Interface mutations in a minibinder directed at an SsgA family regulator

The starting design was a 64-residue minibinder that set its β-strands and helix against an SsgA family sporulation and cell division regulator from Streptosporangiaceae. All structures and binding outcomes described here were computed, not measured.

Target sequence: MRTREITRGITLWPTDEPNFPLAAVISYRLDDPYAVRLAFVRGRTETVVYGFARALLAVGMNDPAGECDVLVAPHEEVDDYLVLTVRPEHGYPFAVYAQREHLQDFLDESFGLVPWGREHEHLGDLDDEISAFFREVAS

Starting binder sequence: SLEKLETEREVDEDGEVSYNIRLRYEGVNYEAFAYPANGEHSIESEDGDPSPQTVFAIIQLLAQ

The binder's Thr7, Tyr19 and Ile21 covered the target's helical Leu126 and Ile130. Further along, binder Ala34, Pro36, His41, Ile59, Leu62 and Ala63 surrounded a hydrophobic patch formed by target Phe133, Phe134, Val137 and Ala138. Binder Lys4 and Arg9 made salt bridges to target Asp127 and Glu129, respectively, while binder Val11 met target Tyr34 and binder Glu13 lay near target Glu67. Each variant was built on, and compared with, the best design so far, called the current lead.

With D14Y, Y19L, A34L and Q53E, the predicted hold on the target loosened. The variant could not be placed reliably. In the binder's second strand, Tyr19 had touched target Leu126 and Ile130 and hydrogen bonded to Glu129. Leucine cannot make that side-chain bond, and at binder position 34 it may also have crowded the target's phenylalanines.

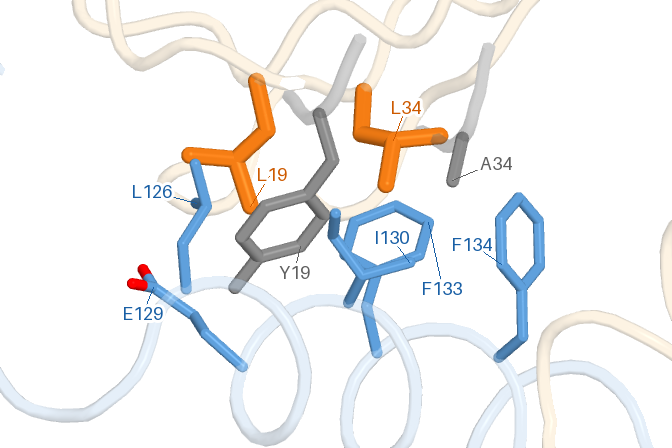
Y19L and A34L near target Leu126, Glu129, Ile130, Phe133 and Phe134, with old side chains gray, new ones orange and target residues blue. The close-ups each come from a single predicted structure, whose polar contacts are dashed; some don't hold up in repeat predictions, and the text doesn't count them.

The computed consequence of D14N, F33L and A34G was roughly preserved binding. Without its methyl group, binder position 34 only grazed target Phe133, and the new Asn14 and Leu33 contributed little contact. The binder shifted, its Tyr19 reaching target Phe133 and its Arg9 pairing with target Asp31, which perhaps offset the lost packing.

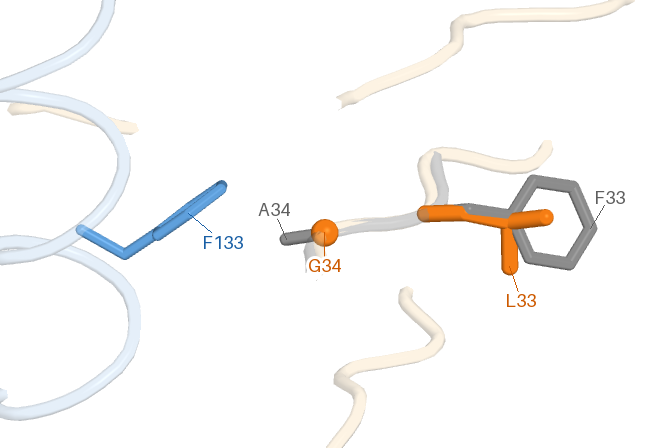
A34G and F33L near target Phe133, with the old binder laid onto the new pose.

The predicted affinity for A32V, A34S, L62E and A63T was compromised. No dependable arrangement emerged. Leu62 and Ala63, at the end of the binder's helix, had rested against target Phe134, and a carboxylate at position 62 would be a poor partner for that nonpolar ring.

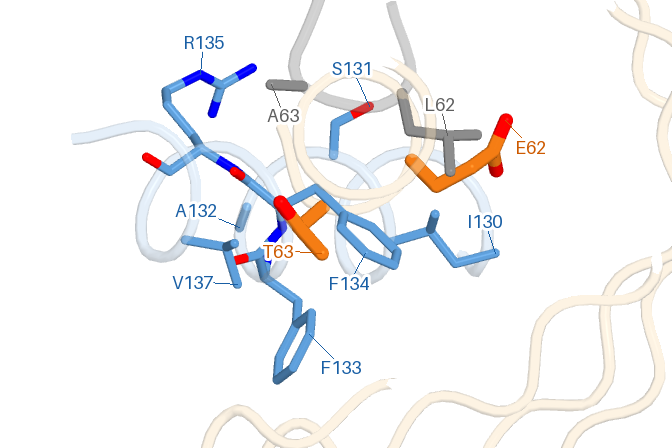
A63T and L62E laid onto the earlier pose, near target Ser131, Phe134 and Arg135.

With R9Y, Y19R and L62Y, the modelled grip weakened. The binder's position became uncertain. Exchanging arginine and tyrosine between its first two strands removed both original partners of target Glu129, and moving the positive charge to position 19 did not appear to make up for the combined changes.

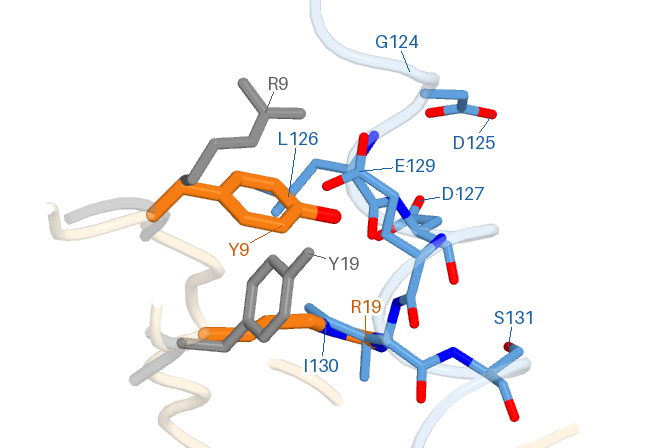
R9Y and Y19R laid onto the earlier pose, near target Leu126, Glu129 and Ile130.

The expected result of R9W, D14L, G39V and L62V was weaker binding. The complex was again poorly defined. Tryptophan could not reproduce the binder's salt bridge from Arg9 to target Glu129, and the shorter valine at position 62 may have reached target Phe134 less well.

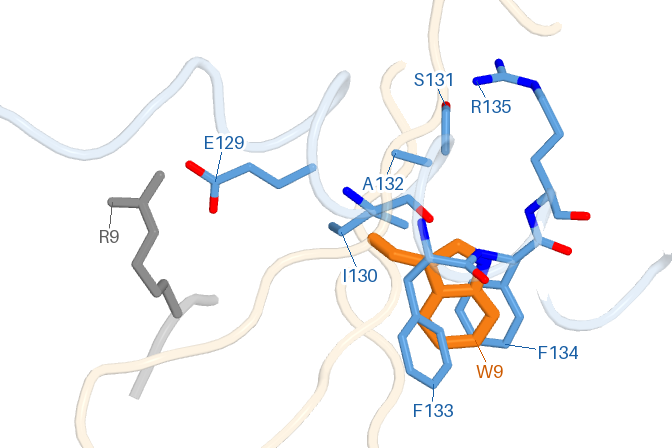
R9W laid onto the earlier pose, with target Glu129, Ile130 and Phe133.

Predicted affinity fell with T7V, Y19L, A34L and A63R. No trustworthy placement was found. Besides repeating two earlier mutations, this variant put a long, positive side chain where the binder's small Ala63 had nestled against target Phe134 and Arg135, inviting both crowding and repulsion.

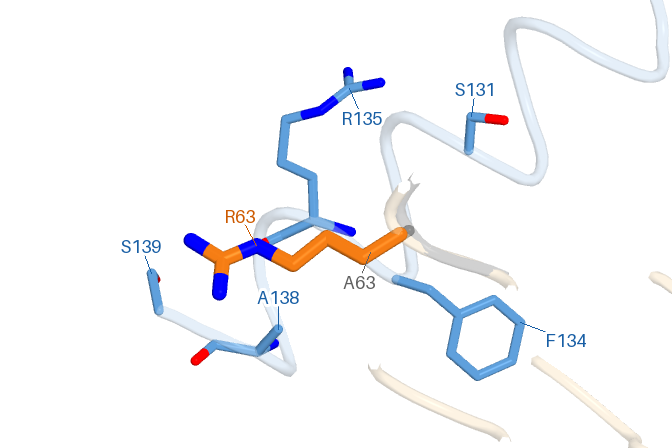
A63R laid onto the earlier pose, near target Phe134, Arg135 and Ala138.

With E13Q, D14Y and I59V, the predicted hold tightened greatly. The binder's loop had carried two acids, with Glu13 close to target Glu67. Neutral Gln13 now lay against Glu67 and hydrogen bonded to its backbone, and Tyr14 touched and hydrogen bonded to target Asp69. The two residues also formed backbone hydrogen bonds with target Ala53 and Phe52, respectively, while binder Val59 kept the contacts of isoleucine. Relief of charge repulsion probably helped the loop settle, although no mutation was isolated, and D14Y had already appeared in a weaker variant. This design became the current lead.

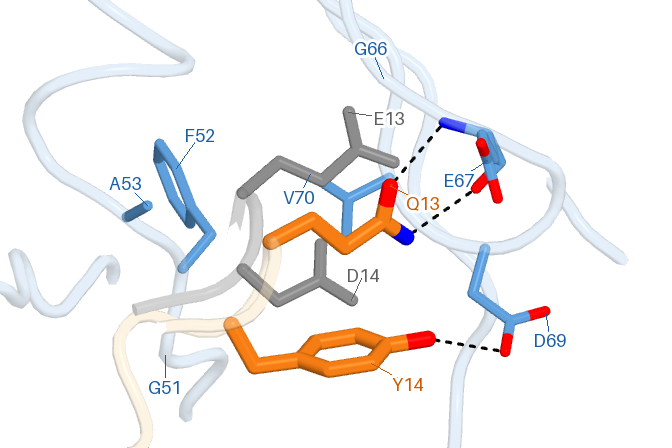
E13Q and D14Y beside target Phe52, Ala53, Glu67 and Asp69.

The computed consequence of R9F, E40V and L62W was greatly weakened binding. The variant lacked a well-defined position. In the current lead, Arg9 touched target Leu123 and Leu126, hydrogen bonded to the Gly124 backbone and paired with Glu129, and phenylalanine could supply only the nonpolar part of this. Tryptophan at binder position 62 may also have been too bulky.

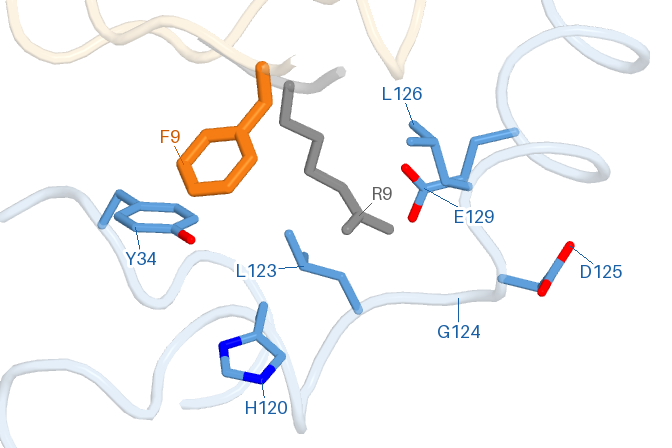
R9F laid onto the earlier pose, near target Leu123, Gly124, Leu126 and Glu129.

Predicted affinity for T7A, Q13E, N38D and H41Y was severely compromised. The binder could not be docked with confidence. Its loop regained a negative charge beside target Glu67, while its fourth strand presented a larger ring to target Phe133, Phe134 and Val137. Either change could have contributed.

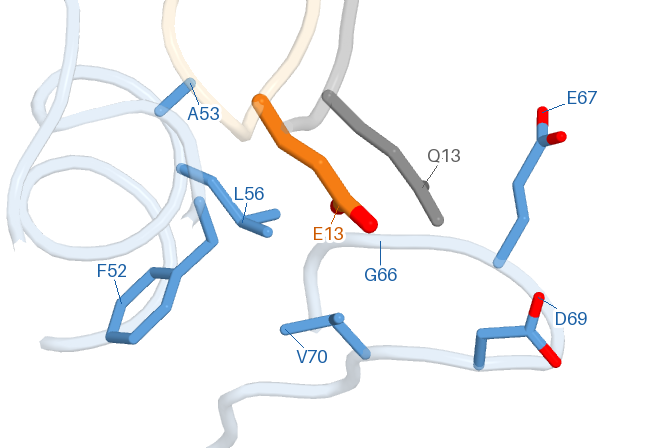
Q13E laid onto the earlier pose, near target Ala53, Glu67 and Asp69.

With Q13L, A34L and Y35I, the modelled hold loosened sharply. Binder Leu13 kept the backbone bond to target Ala53 and reached Leu56, but lost the hydrogen bond to Glu67. Binder Leu34 still met both target phenylalanines, and position 35 remained peripheral. These modest differences did not explain so large a loss.

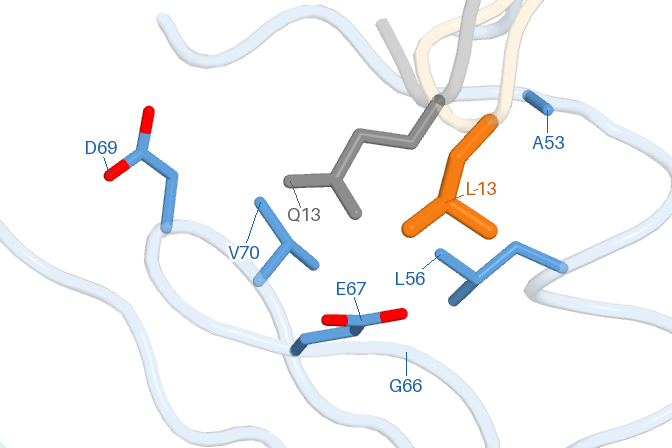
Q13L beside target Ala53, Leu56 and Glu67.

The predicted consequence of K4L, R9H, V11M and Q13E was weakened binding. The binder lost its salt bridges to target Asp127 and Glu129, along with the hydrogen bond from its Tyr19. Its His9 bonded to target Tyr34 instead, and its Met11 reached Ala53. Binder Glu13 retained the loop's backbone bond but brought like charge back beside target Glu67, so poorer electrostatics seemed a likely cause.

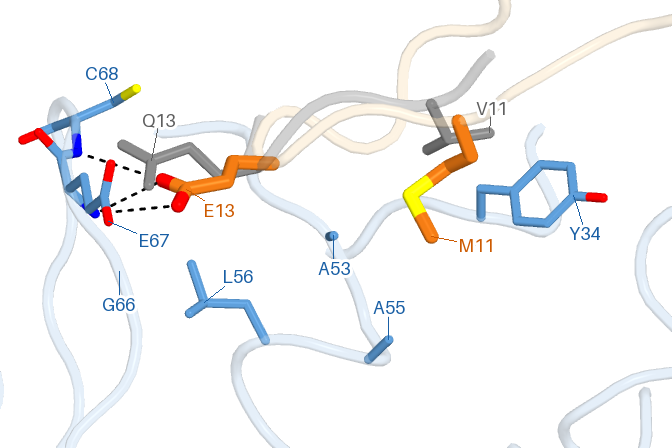
Q13E and V11M near target Tyr34, Ala53 and Glu67.

Computed affinity dropped steeply with V11K, Y19I, P36K and V59K. Binder Ile19 kept tyrosine's packing partners without its hydrogen bond, and Lys59 lost touch with target Val137 and Ala138, a nonpolar surface ill suited to a charge. Lys11 still met target Tyr34, and Lys36 left Phe133 for a salt bridge with Glu129. The binder shifted, however, and its Gln13 came away from target Ala53 and Glu67.

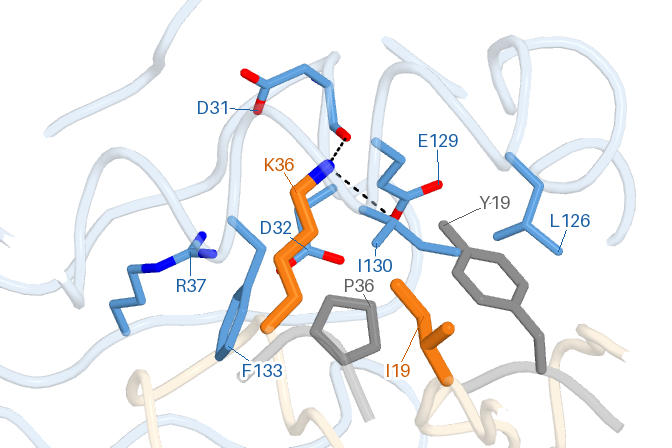
Y19I and P36K near target Asp32, Leu126, Glu129 and Phe133.

With V11D, E40K, Q60S and A63D, the expected hold slackened greatly. No reliable complex was obtained. Aspartates replaced the binder's nonpolar contacts with target Tyr34 and Phe134, where shielding a charge from water would probably be costly, even with target Arg135 nearby.

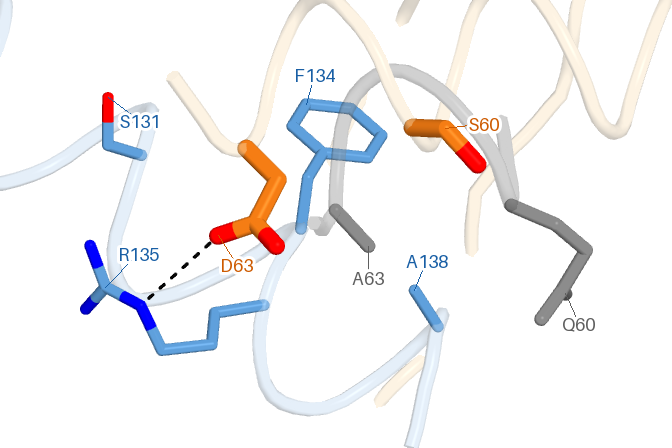
A63D and Q60S laid onto the earlier pose, near target Phe134, Arg135 and Ala138.

The predicted consequence of T7S, Q13V, H41P and F56E was strengthened binding. Binder Val13 kept the backbone bond to target Ala53 and the packing against Glu67, so glutamine's additional hydrogen bond appeared dispensable. Binder Ser7 touched target Leu126 rather than Ile130, Pro41 met the same residues as histidine had, and Glu56 made no lasting contact. Valine and proline may have steadied the backbone, but the contacts did not account for the gain. All four mutations passed into the current lead.

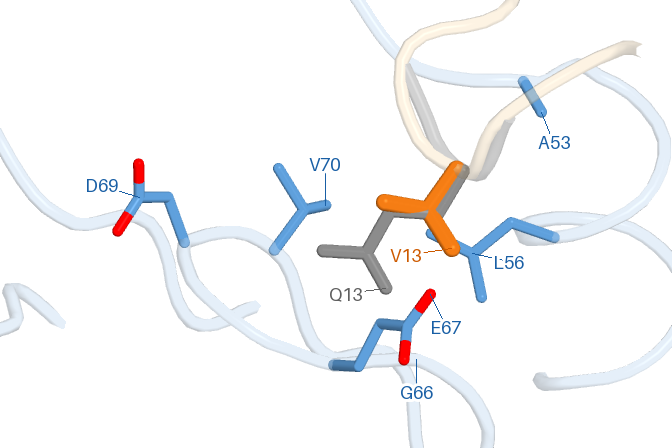
Q13V beside target Ala53 and Glu67.

Modelled affinity for R9Y, V13I and A32R was badly compromised. The binder's placement became unreliable. Tyrosine again removed the charge that paired with target Glu129, while arginine at binder position 32 put a bulky cation near target Phe134. The small enlargement at position 13 could not be judged separately.

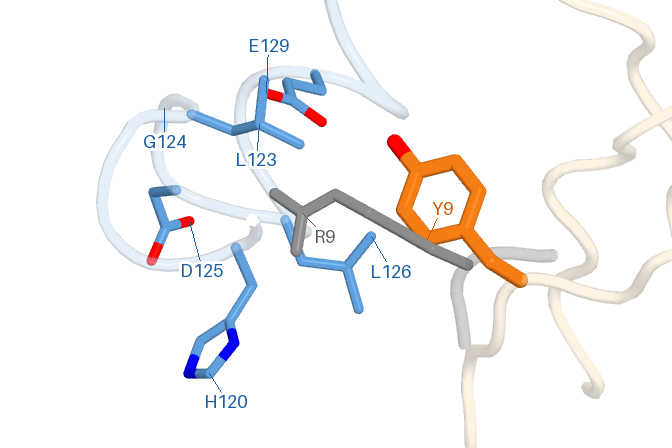
R9Y laid onto the earlier pose, near target Leu123, Leu126 and Glu129.

With R9T, V13A and L62S, the predicted hold loosened markedly. Binder Ala13 preserved the loop's contacts, but Thr9 merely brushed target Leu126 and lost arginine's polar bonds. Binder Ser62 still touched target Phe134, yet the backbone bonds from positions 62 and 64 to target Ser131 disappeared, as did the hydrogen bond from binder Tyr19. The shorter side chains apparently loosened both ends of the site on the target's helix.

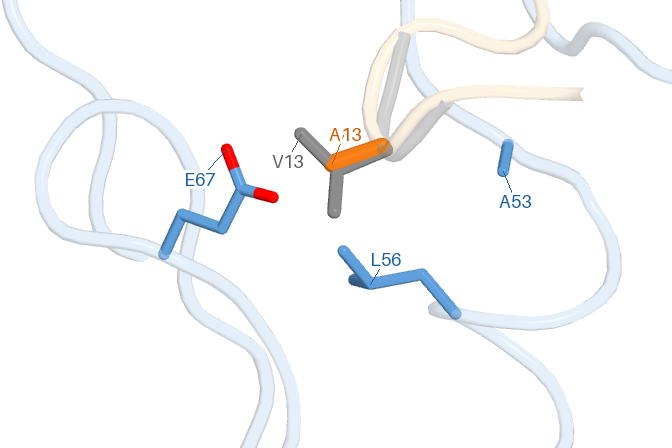
V13A near target Ala53, Leu56 and Glu67.

The best design overall therefore carried T7S, E13V, D14Y, H41P, F56E and I59V. Its interface was modelled with confidence, and it was predicted to bind far better than the starting design.

Final binder sequence: SLEKLESEREVDVYGEVSYNIRLRYEGVNYEAFAYPANGEPSIESEDGDPSPQTVEAIVQLLAQ

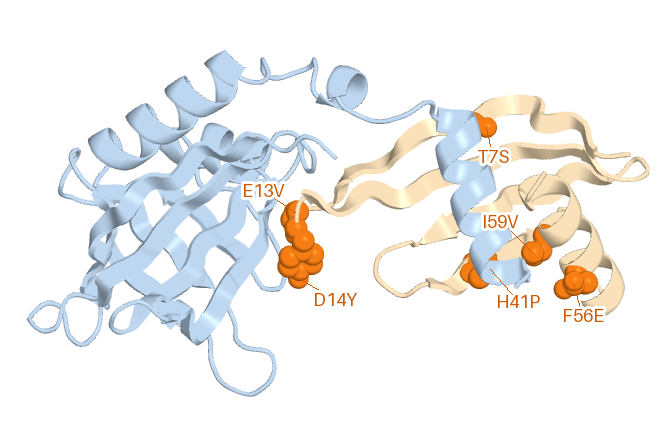
The final complex, with the target pale blue, the binder pale orange and side chains that differ from the start as orange spheres.

Because mutations always came in groups, preferences at single positions remained inferences. The predictions favored a binder that covered target Phe133, Phe134 and Val137 with compact, nonpolar side chains, here Ala34, Pro36, Pro41, Val59, Leu62 and Ala63. Near target Leu126 and Glu129 they favored Arg9 and Tyr19, which combined packing with polar bonds, supported by the salt bridge from binder Lys4 to target Asp127. They also favored a neutral binder loop beside target Glu67 and Asp69, with valine or glutamine at position 13, tyrosine at 14 and a backbone bond to target Ala53. The changes to avoid, by the same predictions, were replacement of Arg9, Tyr19 or Leu62, an acid at position 13, leucine at 34, and charges at the binder's nonpolar positions 11, 59 and 63.